# Side-chain variants of a minibinder against Pcc1

The target, transcription factor Pcc1 from Euryarchaeota: MMHEAIFTFETPDTGVIVRSLLPEAETDGAGRSWGTITETSESSFEIRIRAEDLTALRAALNTWLRLVQIAEEMVQTTKKAGRTNE

The starting minibinder, 64 residues long: NPKVYKHNIGGPSGENPIIVKLKARIVGEPVLIEEVVILESPEDLEELLNDFFDEVEEVIEELQ

Predicted starting complex, target first:
């Protein structure tokens, strides 16, 4: 039985986050799940995950959401380090 | 002097919350669970996932 989870995010940092995470769309979770990330607008994106069971779905979601968190932290760090008028 | 309000929502630099819409289903079936959550910081993502999945597991077990 195939399960699917869809996470839609609304953030002004959409473009940077999507570009940071696109390479992960080719990585499966232990070979039993698939994930894609899609920019749905300039300020929204969606992560869609399909898995053969709930354990695989949860593992894949944990991985994707951690990557989103890391990408968001990198965006915030870049904004703080973006001062170049020294 | 005008009043200055500082709002620290959505992490170290952000004042814009991240809105997350969550959907879960069996492929080819109607949506089983849909939730909308406002994330006030990036650190909330792990807790959100755990809460969402506990609910998904409960609903699917009830359908079986």
């Amino acid at each position: 039985m195939m399960h699917e989870a869809i996470f839609t995010f609304e953030t002004p940092d959409t473009g940077v986050i999507v570009r940071s995470l696109l390479p992960e769309a080719e990585t499966d979770g232990a070979g039993r799940s698939w994930g894609t990330i899609t920019e749905t607008s300039e300020s929204s994106f969606e992560i869609r995950i399909r898995a053969e069971d709930l354990t695989a779905l949860r593992a894949a979601l944990n991985t994707w959401l951690r990557l989103v968190q890391i990408a968001e932290e990198m965006v915030q760090t870049t904004k703080k380090a973006g001062r170049t008028n020294e | 002097n005008p009043k200055v309000y500082k709002h620290n929502i959505g992490g170290p630099s952000g004042e814009n919350p991240i809105i997350v819409k969550l959907k879960a289903r069996i492929v080819g079936e109607p949506v089983l669970i849909e939730e909308v959550v406002i994330l006030e910081s990036p650190e909330d993502l792990e807790e959100l996932l755990n809460d969402f999945f506990d609910e998904v597991e409960e609903v699917i077990e009830e359908l079986q």

The site on Pcc1 comprised an exposed strand edge and a neighboring helix. In the starting design, the binder's first strand and the following loop formed backbone hydrogen bonds with target M2, E4, I6, T8 and E10. The binder's helix lay against the target helix, covering nonpolar L54, L57, L61 and L65 and forming salt bridges with target R58.

All structures and outcomes here were computed rather than measured, so real binding may differ. Each variant was made from the best design so far and ranked against it.

## A24->Y

Predicted affinity rose sharply with A24->Y, in the binder's pairing strand. Alanine had only grazed target E4 and A5, whereas tyrosine rested against target H3 and L57 and formed a hydrogen bond with H3. The large ring probably filled space between the target's strand and helix that a methyl group could not span. The mutation was carried forward.

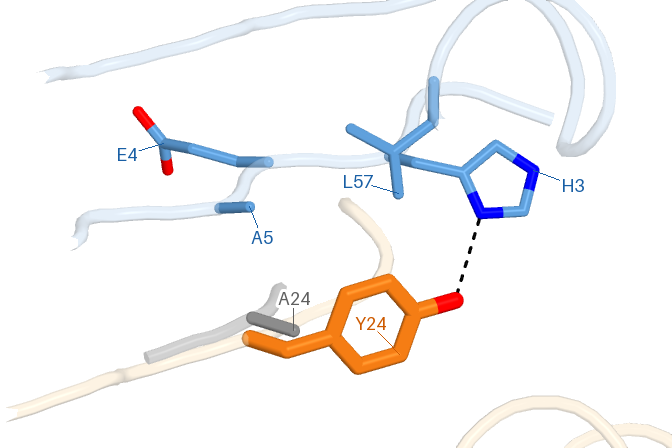
Binder A24->Y, with the old side chain in gray, the new one in orange, and target H3, E4, A5 and L57 in blue. These views use one predicted model apiece and draw its polar contacts as dashes; the text counts only contacts that most of the models share.

## Y24->L

At the same position, Y24->L was predicted to diminish binding. Leucine lost both the hydrogen bond and the packing with target H3, and made only marginal contact with target E4 and L57. Nonpolar character alone apparently could not replace the reach, flat ring and hydroxyl of tyrosine, so Y24 stayed.

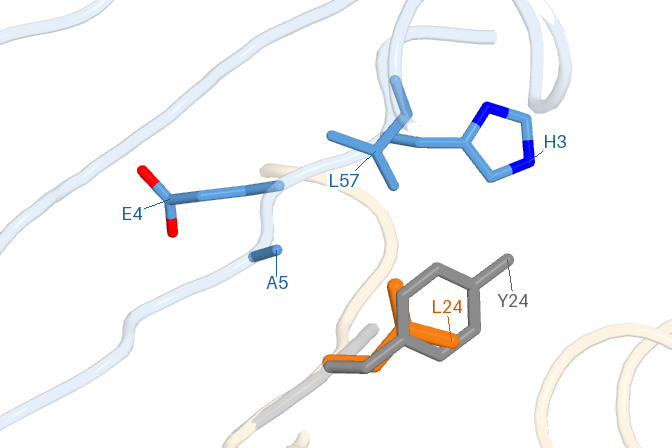
Binder Y24->L beside target H3, E4, A5 and L57.

## F53->V + V56->R

The helix mutations F53->V + V56->R were predicted to be very harmful. Binder F53 had covered target L54, L57, R58 and L61, but valine reached only R58. Binder V56 had sat against target L54, which arginine scarcely met. Both changes reduced coverage of a nonpolar patch, a likely cause of the decline, although their shares could not be separated. Neither was kept.

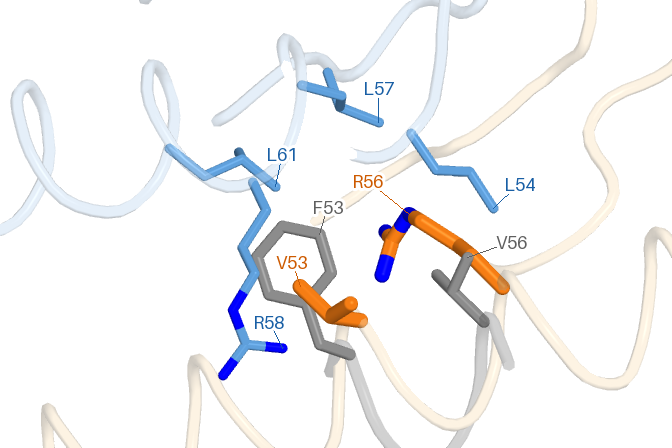
Binder F53->V + V56->R with target L54, L57, R58 and L61.

## F52->M

With F52->M in the binder helix, predicted affinity fell steeply. Phenylalanine had touched both F7 on the target strand and L61 on the target helix, while methionine merely brushed L61. A broad, rigid ring seemed to suit this junction better than a flexible chain, and F52 was retained.

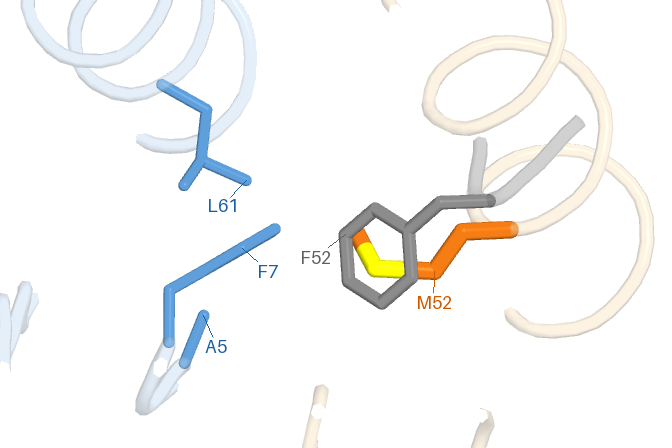
Binder F52->M near target A5, F7 and L61.

## R25->Q

The strand mutation R25->Q was predicted to be harmless. Glutamine gave up the salt bridge with target E4 but preserved the backbone hydrogen bond to it. The charge pair probably contributed little overall, as is common where water competes for charged groups. With no gain to carry forward, R25 remained.

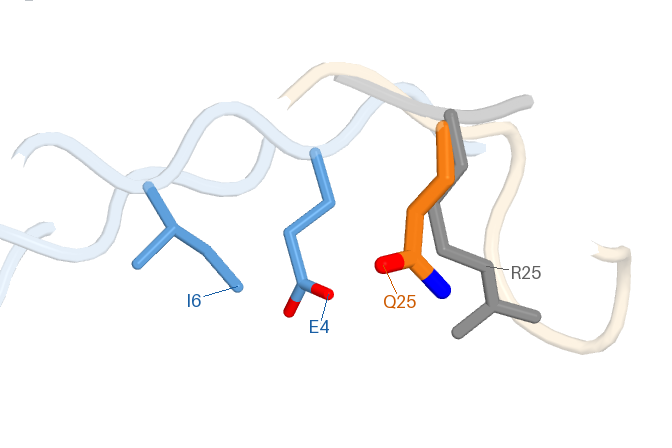
Binder R25->Q opposite target E4 and I6.

## K23->M + P42->Y

Together, K23->M + P42->Y were predicted to diminish binding greatly. In the binder strand, M23 kept the backbone hydrogen bond with target I6 and added side-chain contact there. In the binder helix, P42 had met target Q69, E72 and E73, whereas tyrosine lay against F9, V68, Q69 and E72.

Elsewhere, binder K21 lost its salt bridge with target E10, and binder L45 and F52 lost contact with target Q69 and L61, respectively. The bulky tyrosine may have shifted the helix, but neither mutation was examined alone. The pair was dropped.

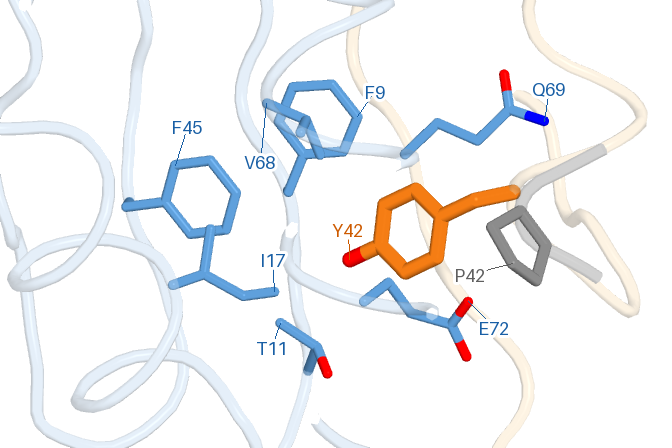
Binder P42->Y among target residues including F9, V68, Q69 and E72.

## I19->V

Predicted affinity held steady with I19->V. Like isoleucine, valine lay against target E10 and made a backbone hydrogen bond with it. Both residues are beta-branched and suit a strand, so the extra carbon appeared dispensable. The best design so far kept I19.

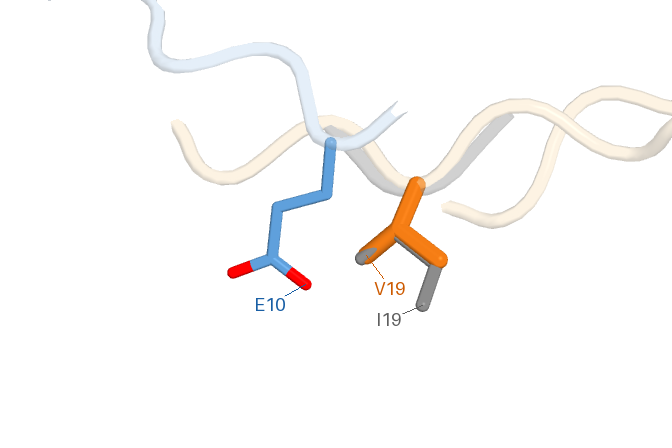
Binder I19->V next to target E10.

## L22->G

Removing a strand side chain through L22->G was predicted to be harmful. Leucine had rested on target F7, while glycine hardly engaged I6 or F7. Binder V20 picked up contact with F7, evidently without making up the difference. Lost packing and the greater backbone flexibility of glycine were both plausible causes, and the variant was set aside.

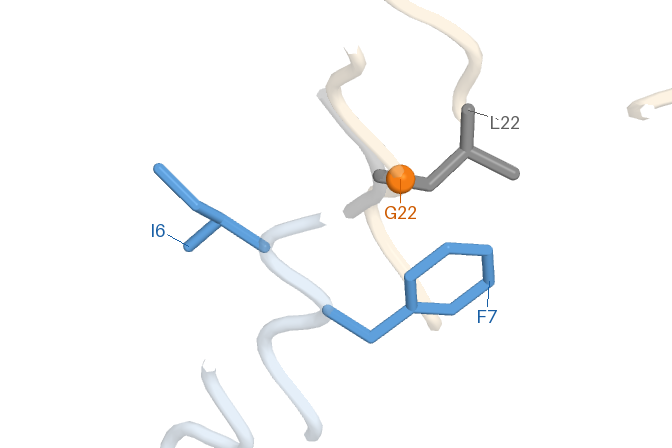
Binder L22->G alongside target I6 and F7.

## Y24->N

Y24->N produced a large fall in predicted affinity. The variant could not be placed reliably on the target, so its contacts could not be read. Asparagine can form hydrogen bonds, but it was probably too short and polar to replace the tyrosine ring against target H3 and L57. The binder kept Y24.

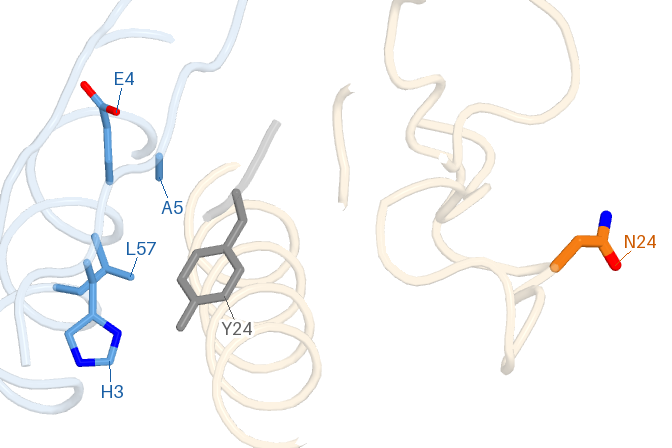
Binder Y24->N laid onto the earlier design's pose, with target H3, E4, A5 and L57.

## F52->R

The mutation F52->R was predicted to diminish binding severely. No dependable binding geometry emerged, leaving the explanation tentative. In the earlier arrangement, arginine would have brought a charge beside nonpolar target F7 and L61, where shedding water would be costly. As with methionine, the result pointed to a preference for the aromatic F52, which stayed.

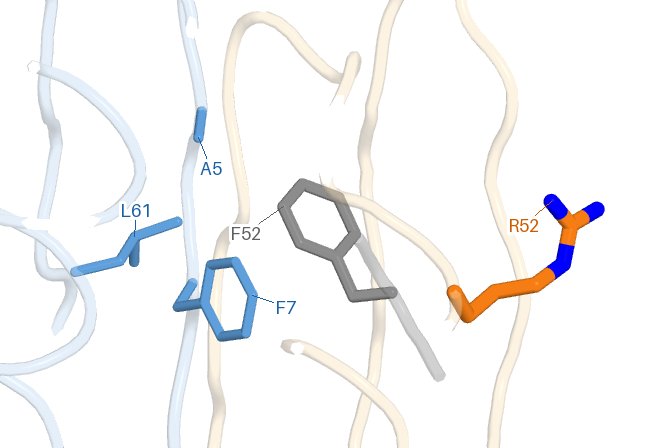
Binder F52->R superimposed on the earlier design's pose, with target A5, F7 and L61.

## V20->H + L45->T

Predicted affinity fell markedly with V20->H + L45->T. On the binder strand, histidine maintained the contact of valine with target F9 and also reached F7. On the binder helix, threonine touched target L65 but gave up the contacts of leucine with F9, V68 and Q69. Binder F52 also parted from target F7, and the salt bridge between binder K21 and target E10 disappeared.

Both mutations added polarity around the target's aromatic residues, so either could have been responsible. Neither was carried forward.

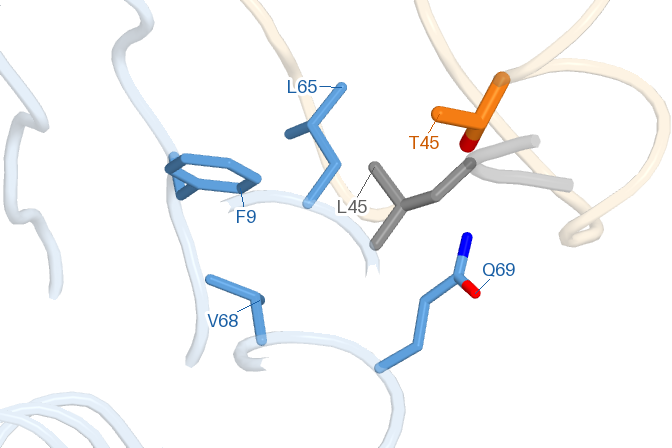
Binder L45->T with target F9, L65, V68 and Q69.

## V27->I + F53->M

The combination V27->I + F53->M was predicted to boost binding. In the loop after the binder strand, isoleucine preserved the backbone hydrogen bond and packing with target M2 while extending to target E4 and R50. In the helix, methionine held on to target L57 and R58, though not to L54 and L61.

Wider loop contact or a more adaptable side chain at position 53 could have supplied the gain, and the pair did not distinguish them. Both joined Y24 in the best design so far.

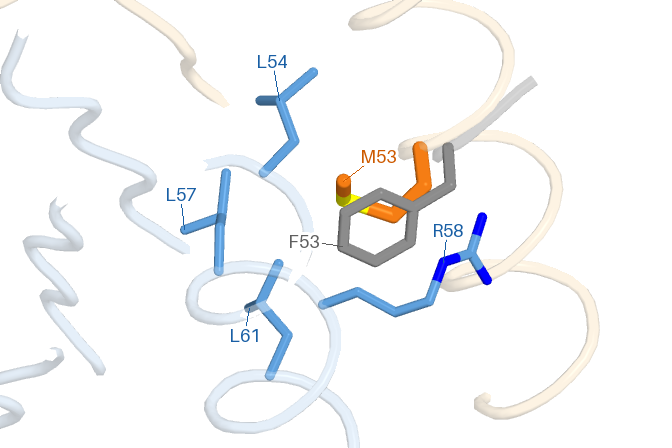
Binder F53->M facing target L54, L57, R58 and L61.

## L49->W

Enlarging a helix residue with L49->W left predicted affinity about the same. Leucine had contacted target L61, N62 and L65. Tryptophan kept N62 and L65, lost L61 and reached F7 and R66, while binder L48 lost contact with target F7. The larger ring seemed to exchange some contacts for others without improving the fit, and L49 remained.

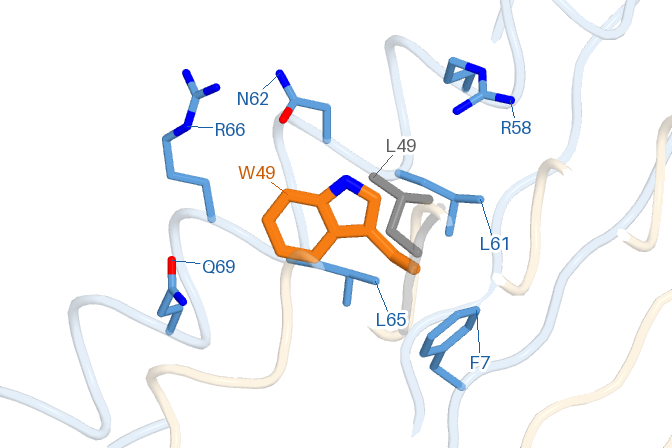
Binder L49->W among target residues including F7, L61, N62, L65 and R66.

## N16->D + I27->E

The loop mutations N16->D + I27->E were predicted to be harmless but brought no gain. Binder N16 had lacked a steady partner, and aspartate only skimmed target K79. Binder E27 maintained the interactions with target M2 but replaced the packing against target E4 and R50 with a salt bridge to R50. This may have been an even trade at the rim of the interface. The pair was not adopted.

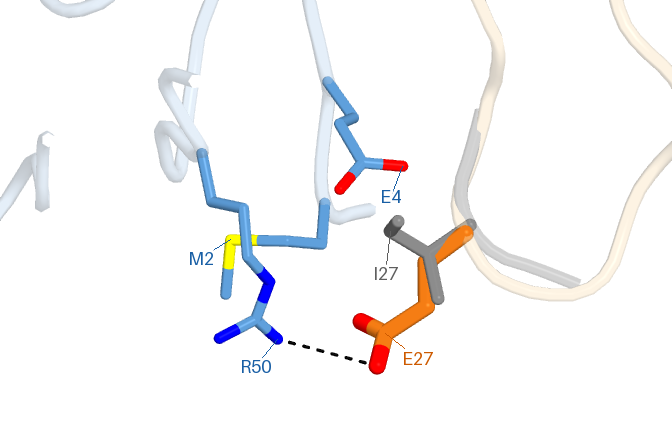
Binder I27->E beside target M2, E4 and R50.

## I19->V + L22->F

Little changed in predicted affinity with I19->V + L22->F. Binder V19 again preserved the interactions with target E10, and F22 lay against target F7 as leucine had. Since I19->V had been neutral alone in an earlier background, the ring at position 22 probably offered no advantage either. The best design so far was unchanged.

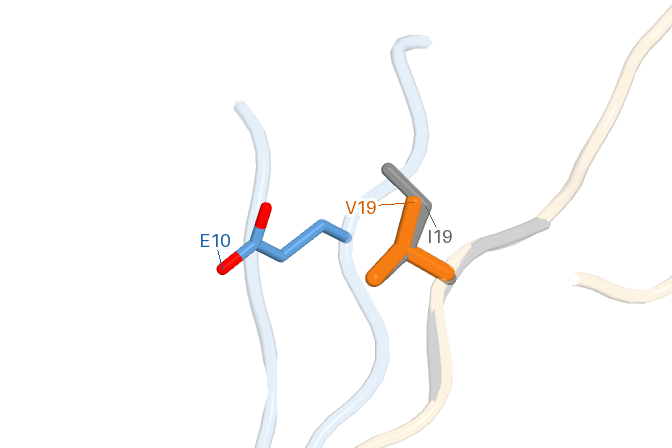
Binder I19->V shown with target E10.

## L22->M + E46->M

L22->M + E46->M was predicted to be helpful. In the binder strand, methionine maintained the contact with target F7. In the helix, E46 had made no steady target contact, whereas M46 lay across target N62, L65 and R66. Nearby packing also shifted: binder I18 gained target F9 and T11, while binder F52 lost target L61.

Methionine can cover both a leucine and the carbon-rich stem of an arginine, which made position 46 a plausible source of the gain, although no variant isolated it. Both mutations were carried forward.

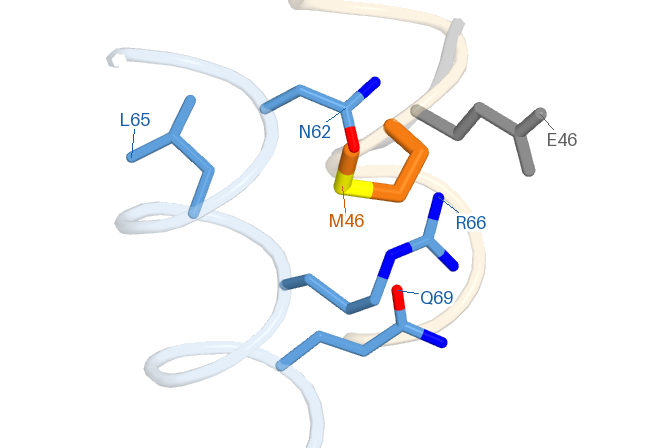
Binder E46->M with target N62, L65, R66 and Q69.

## E43->D

The conservative helix mutation E43->D had no appreciable effect on predicted affinity. Aspartate, like glutamate, placed a negative charge near target E73. Shortening the side chain therefore presumably left any repulsion in place, and E43 was retained.

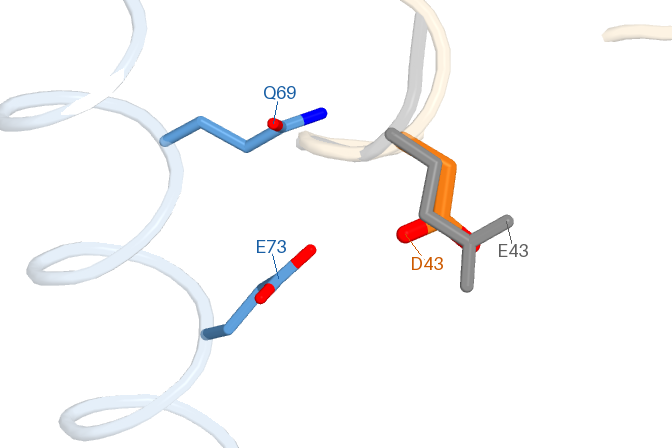
Binder E43->D near target Q69 and E73.

## L22->M + A24->Y + V27->I + E46->M + F53->M

The best design overall combined these five mutations. Its interface was modelled with confidence, and its predicted affinity stood far above that of the start.

Its sequence: NPKVYKHNIGGPSGENPIIVKMKYRIIGEPVLIEEVVILESPEDLMELLNDFMDEVEEVIEELQ

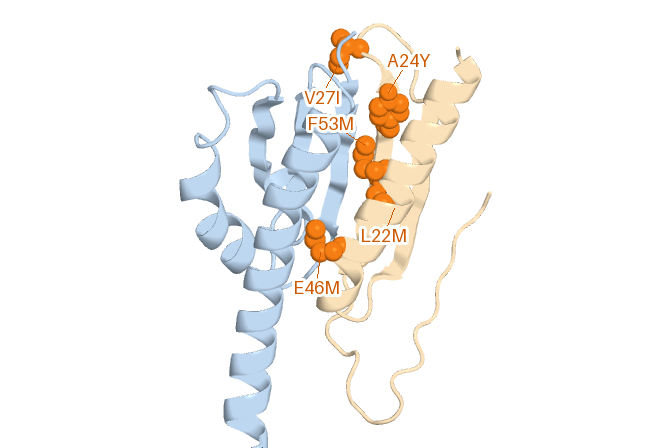
The whole final complex, with the target in pale blue, the binder in pale orange and the side chains that differ from the start as orange spheres.

## What Pcc1 wants from a binder

The predictions favored a binder strand paired along target M2 to E10, with nonpolar side chains covering the junction between the target's strand and helix. The clearest preferences were aromatic: tyrosine at binder position 24, reaching target H3 and L57, and phenylalanine at position 52, against target F7. Binder position 22 appeared to need a sizeable nonpolar side chain, with leucine, phenylalanine and methionine all accommodated.

Evidence from paired mutations was less specific. It favored nonpolar binder residues V20 and L45 near target F9, V56 near target L54, and methionines at 46 and 53 along the target helix. Binder positions 19, 25, 27, 43 and 49 tolerated the alternatives tried, and neither losing the salt bridge at 25 nor gaining one at 27 accompanied a clear change in predicted affinity.

The predictions disfavored smaller residues at binder position 24, flexible or charged replacements at 52, and glycine at 22. They also disfavored the pairs that brought polar groups onto the target's nonpolar patches, and the pair that placed tyrosine at 42. Added bulk was favored most clearly at position 24, where it reached target surface that the original side chain could not.